Side-chain changes in a minibinder against an Xcc1710-like domain

The target was an Xcc1710-like domain-containing protein from Pseudomonadota. Its site spanned helices, strands and loops, mixing hydrophobic patches with charged side chains.

Target sequence: MKIDLDTTPDDHYRIDAYQGGLISINGEHYTSSLIISPGKVIPDWPPSVFTDLASQHIEQIIQLKPEIIILGTGQQLYFPAPELIARIFEFEIGFEVMDTGAACRCYNLLASDKRNVAAGLIMIQP

Starting binder sequence: DEEEEKEKKMKILYKLIKLKYEIARFFKKPFDKGLIIYEESDDKDSEEAIIAYLIAQLILNFFLDIVDFLKDFYRKIQSGEYDDDLLQ

A model of the two together, with the target as the first chain:
């Protein structure tokens, strides 16, 4: 038998759906910005919009000690100041930025590949 | 002096990060499309899903490799480790 079906869908947090104002993770609905990693969901992440984002918000994600940070910037793609990106380099962590829809999909891809990924997801406005 | 040279190299790093950002705008559409096709596929072993996965992975790995280069450059700036040939 070639098929290894010991995939356990509940071994890590997975994003089920996203839309304006809502992200669903393992059947639970979230209506504010959040951080997700394979082992943890942190609700009520303070940045409501990209311009709220500051270094302390990135520090929360760094504390999860991920291999890669994916930043979801909301409905649209915005790029953080280079000074913020350079600071992440102090921690030997990879970093990518995309709109939150893409970030949700990218997180699922990397988590399914068993990568140590954490995503900070700024909520998509309704 | 050493601090002035560090400052100059940090400015170069920031310009390279901004260049990476501009390149990323160019790849956004194919990256997003690959992610969407793969995730929404009913059969992850289908030719279409595999191609979409590979395209998204290639783009992601390309940018992660750029980030790895920038991290190495950052580390060398902070530690002061440079080729002497570049300083002559």

All structures and binding changes described here came from computation, not experiment. Changes and numbered positions refer to the 88-residue binder, while residues written like F79 belong to the target unless stated otherwise. The binder met the site with two helices, the first supplying contacts from positions 14 to 39 and the second from position 53 onward. Each variant was compared with the baseline, the best design up to that point.

The first variant, A to V at position 24 with V to T at position 67, came out ahead in the prediction. Valine kept alanine's contact with F79. Threonine still lay against F89, but also reached G94 and F95 and hydrogen-bonded to the F95 backbone and E96. A hydroxyl beside this strand may have helped, although neither change was tested alone. Both entered the baseline.

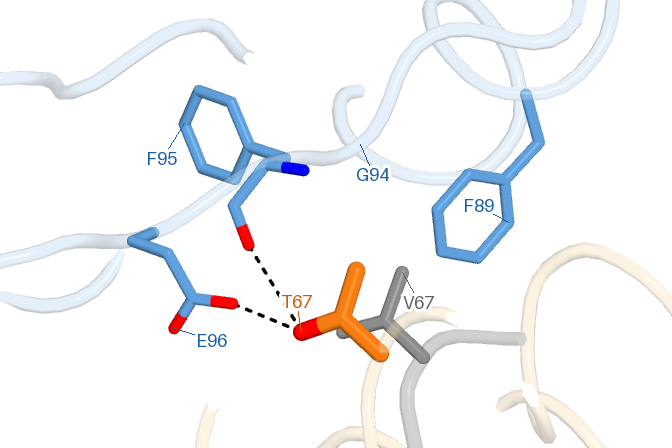
V to T at position 67 beside target F89, G94, F95 and E96, with the old side chain gray, the new one orange and target residues blue. In every panel, a dashed line is a polar contact in that particular model; only those that persist from model to model count as bonds in the text.

Changing R to Q at position 25 and F to Y at position 63 left predicted binding about the same. Arginine had rested on F79, whereas glutamine only grazed it and L77. Either ring at position 63 merely brushed E96. The baseline was retained.

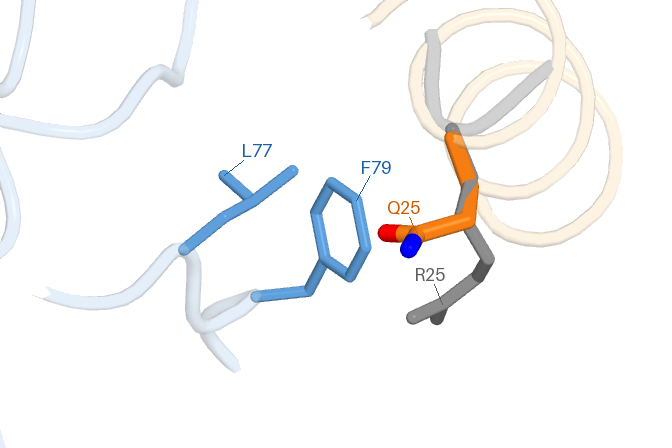
R to Q at position 25, with target L77 and F79.

Y to E at position 21, with L to I at position 70, also finished level in the prediction. Glutamate stayed against F79 but gave up tyrosine's packing and backbone hydrogen bond at P80. Isoleucine touched F89 as leucine had. The contacts did not explain why the losses cost so little.

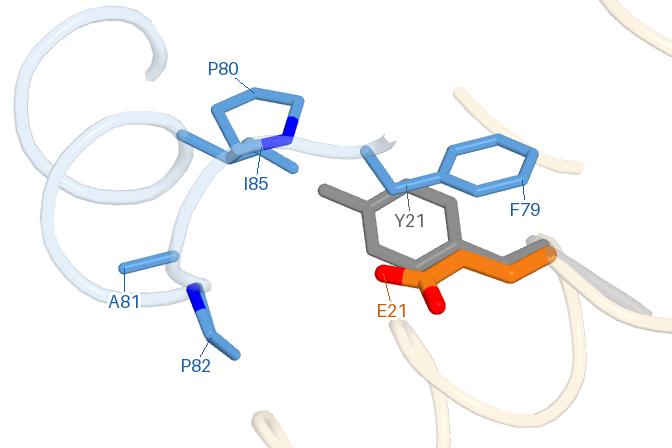
Y to E at position 21, with target F79, P80, A81, P82 and I85.

With K to T at position 20 and F to N at position 63, the modelled interaction got weaker. Lysine had formed a salt bridge with E96, while the short, neutral threonine made no lasting contact. Position 63 remained peripheral, and the binder's Y21 shifted from P80 toward F95 and V97. The lost charge pair was a plausible cause, though it was not isolated.

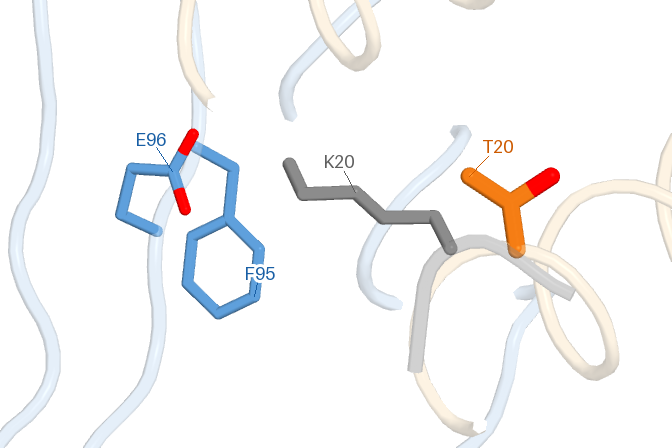
K to T at position 20, with target F95 and E96.

Y to S at position 21 and R to Y at position 25 were together predicted to diminish binding. Serine touched F79 but lost P80, and the new tyrosine extended position 25's contact from F79 to L77. The binder's T67 also parted from F95. Since glutamate had lost P80 without a net penalty, that loss alone seemed an insufficient explanation.

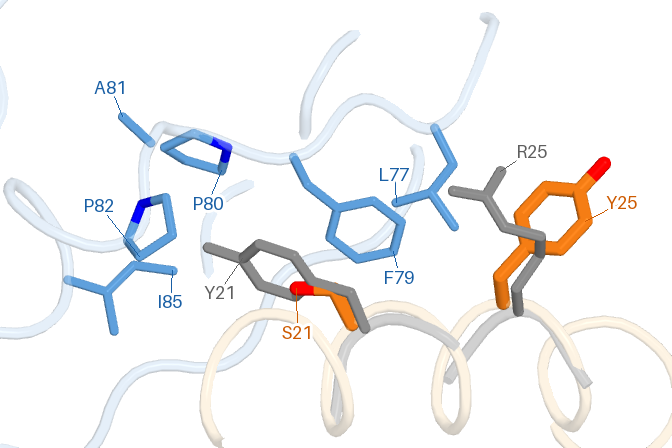
Y to S at position 21 and R to Y at position 25, with target L77, F79, P80, A81, P82 and I85.

The next variant paired L to Y at position 35 with F to Y at position 63, and predicted binding hardly moved. The larger side chain at position 35 kept R105 and traded A102 for L109, while position 63 again skimmed E96. The binder's D32 gained a salt bridge with R105, to no evident advantage.

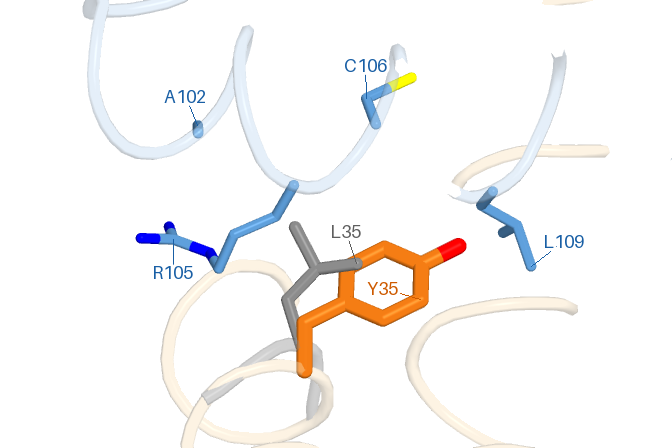
L to Y at position 35, with target A102, R105, C106 and L109.

F to L at position 31 plus L to M at position 60 made no real difference in the model. The smaller leucine kept C106 but lost M98. Flexible methionine added E96, M98 and L109 to position 60's contacts with C106 and L110, so one change may have covered what the other exposed.

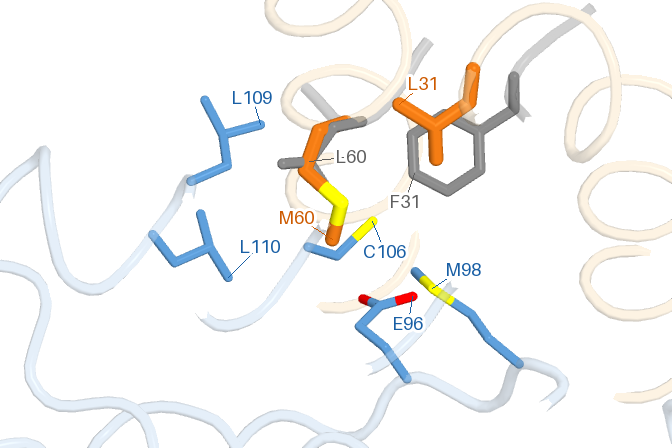
L to M at position 60 and F to L at position 31, with target E96, M98, C106, L109 and L110.

Phenylalanine in two places, V to F at position 24 and K to F at position 71, came out far behind in the prediction. Position 24 left F79 for L77. Position 71 kept F89 and E92 but lost I93, along with its positive charge. The ring may have been too bulky for valine's place, or a poor neighbor for acidic E92, but the two effects could not be separated.

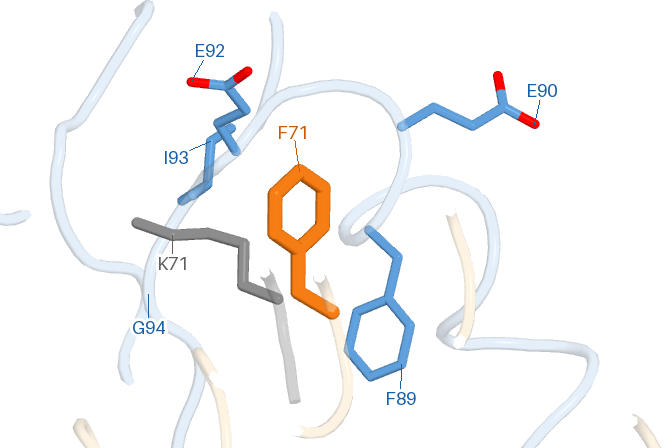
K to F at position 71, with target F89, E90, E92, I93 and G94.

The modelled interaction also weakened with Y to M at position 21 and R to E at position 75. Methionine lay on F79 and V97 without holding P80, and the binder's V24 lost F79. At position 75, an arginine that had just reached E92 became a negative charge close to it, so repulsion may have contributed.

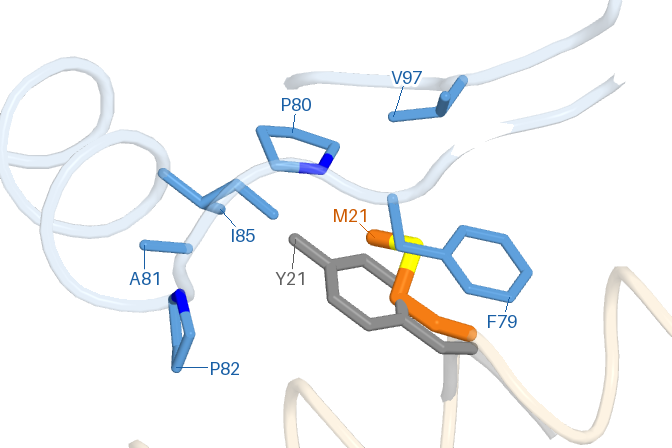
Y to M at position 21, with target F79, P80, A81, P82, I85 and V97.

I to E at position 36 with L to Q at position 64 was roughly neutral in the prediction. Glutamate lay against R105 as isoleucine had, without forming a salt bridge. Glutamine preserved leucine's contacts with I68 and E96, suggesting that position 64 could accept a polar group. The baseline still carried only the changes at positions 24 and 67.

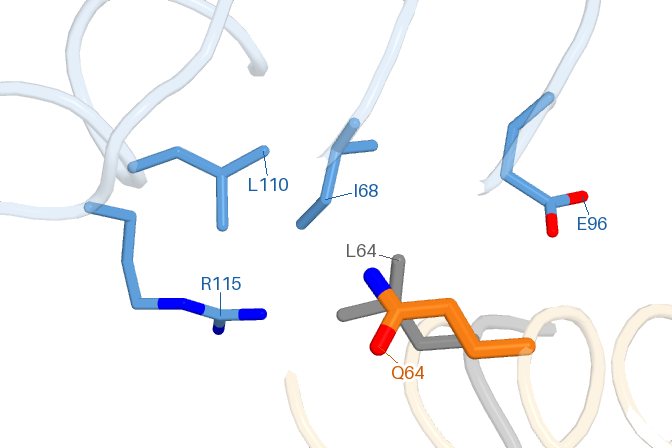
L to Q at position 64, with target I68, E96, L110 and R115.

Combining L to E at position 64 with K to R at position 71 was predicted to boost binding. Glutamate retained I68 and E96 and added a salt bridge with R115. Arginine kept F89, let go of I93 and turned lysine's simple contact with E92 into a salt bridge. These charge pairs probably outweighed the binder's T67 losing F89, G94 and its hydrogen bond to F95, though their separate shares were unknown. Both changes joined the baseline.

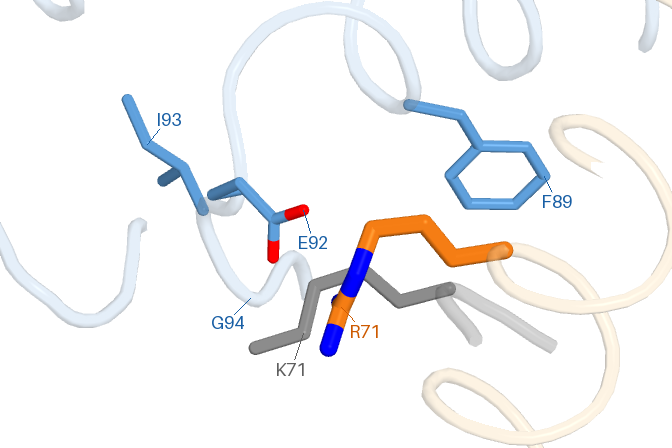
K to R at position 71, with target F89, E92, I93 and G94.

Against this new baseline, Y to L at position 14 with E to H at position 64 fell behind in the prediction. Leucine touched P82 and E83 as tyrosine had. Histidine stayed on I68 and gained hydrogen bonds to E96 but lost the R115 salt bridge. That exchange may have been unfavorable, although the smaller side chain at position 14 could also have mattered.

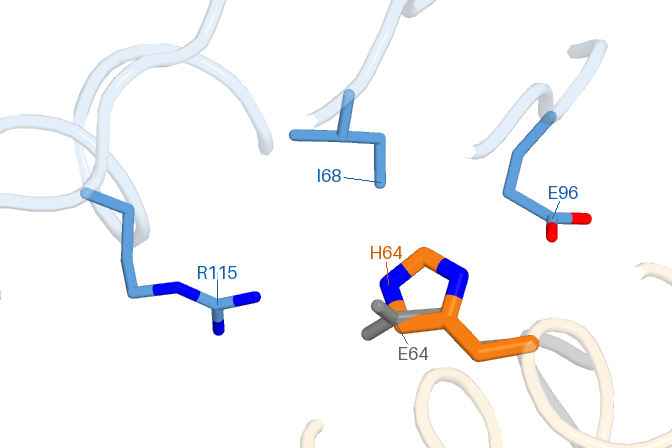
E to H at position 64, with target I68, E96 and R115.

Predicted binding held steady with R to K at position 25 and I to V at position 50. Lysine, also long and positive, took over arginine's contact with F79. Position 50 had no regular target contact with either residue.

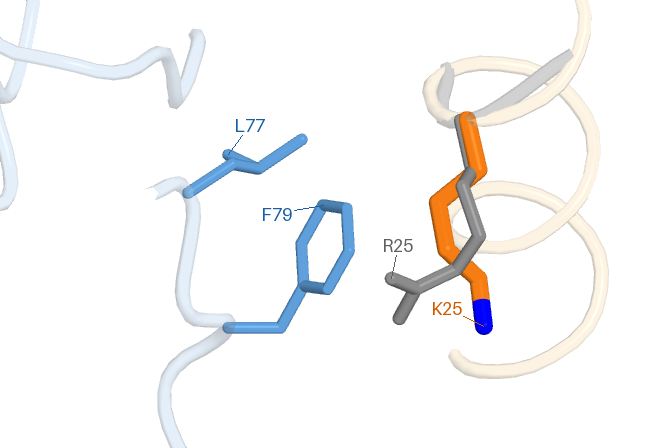
R to K at position 25, with target L77 and F79.

K to Y at position 18 and L to F at position 70 gave a computed result close to the baseline. Each ring simply inherited its predecessor's partner, P82 and F89 respectively, which may be why the added bulk brought nothing.

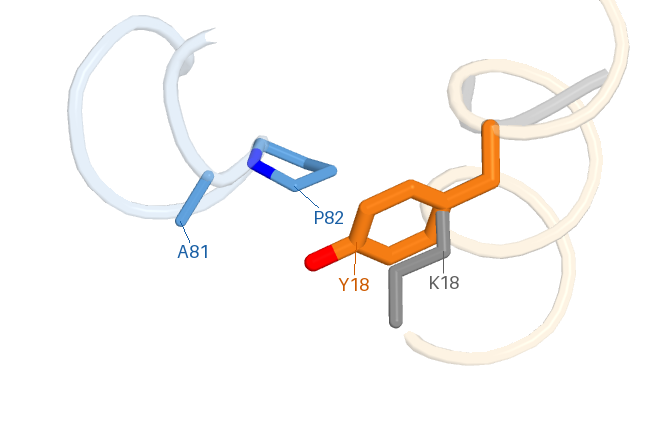
K to Y at position 18, with target A81 and P82.

Y to F at position 21, together with L to F at position 54, had little predicted effect. Lacking the hydroxyl, phenylalanine lost the hydrogen bond and packing at P80, but kept F79 and picked up I85. Position 54 stayed clear of the target. The P80 hydrogen bond again appeared dispensable.

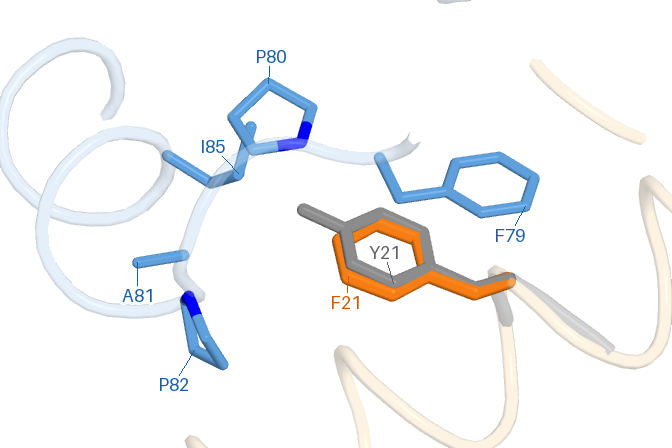
Y to F at position 21, with target F79, P80, A81, P82 and I85.

K to N at position 20 with E to T at position 64 made the modelled interaction weaker. Asparagine lost lysine's salt bridge with E96 and found no stable partner. Threonine lost both I68 and the R115 salt bridge, while position 64 gained a backbone hydrogen bond to E96. The result agreed with earlier losses of either charge pair, without apportioning the cost.

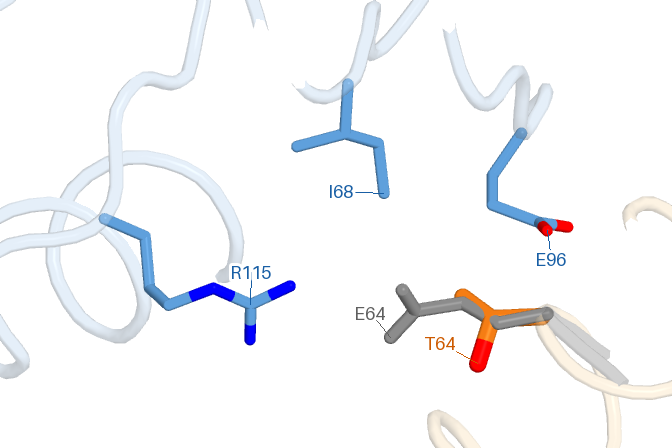
E to T at position 64, with target I68, E96 and R115.

The best design overall therefore carried A to V at position 24, L to E at position 64, V to T at position 67 and K to R at position 71. It came out far ahead of the start in the prediction, with a confidently modelled interface.

Final binder sequence: DEEEEKEKKMKILYKLIKLKYEIVRFFKKPFDKGLIIYEESDDKDSEEAIIAYLIAQLILNFFEDITDFLRDFYRKIQSGEYDDDLLQ

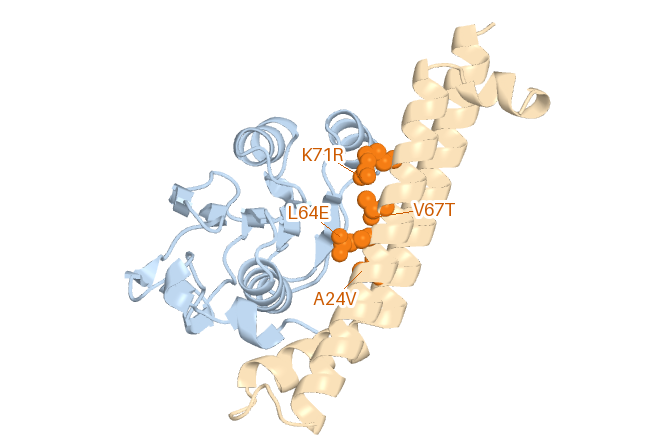
The whole final complex, with the target pale blue, the binder pale orange and side chains that differ from the start as orange spheres.

For this target, the predictions favored hydrophobic packing accompanied by matched charges, with the caveat that changes were always tested in pairs. The clearest pattern was lysine at position 20 facing E96, glutamate at 64 facing R115 and arginine at 71 facing E92, which also paired with arginine 75 in the final model. The favored design had a compact valine at 24 against F79 and a small, hydrogen-bonding threonine at 67 beside E96. Tyrosine or phenylalanine suited position 21, though glutamate was tolerated. Hydrophobic side chains at 31, 35, 60 and 70 covered the patches around M98, C106, L110 and F89, and accepted the substitutions tried without predicted gain. Untested contacts included lysine 28 with D99 and hydrogen bonds from positions 53 and 57 to D113. The predictions argued against short neutral residues at 20, giving up the R115 charge pair, placing an acid beside E92, and introducing phenylalanine at both 24 and 71.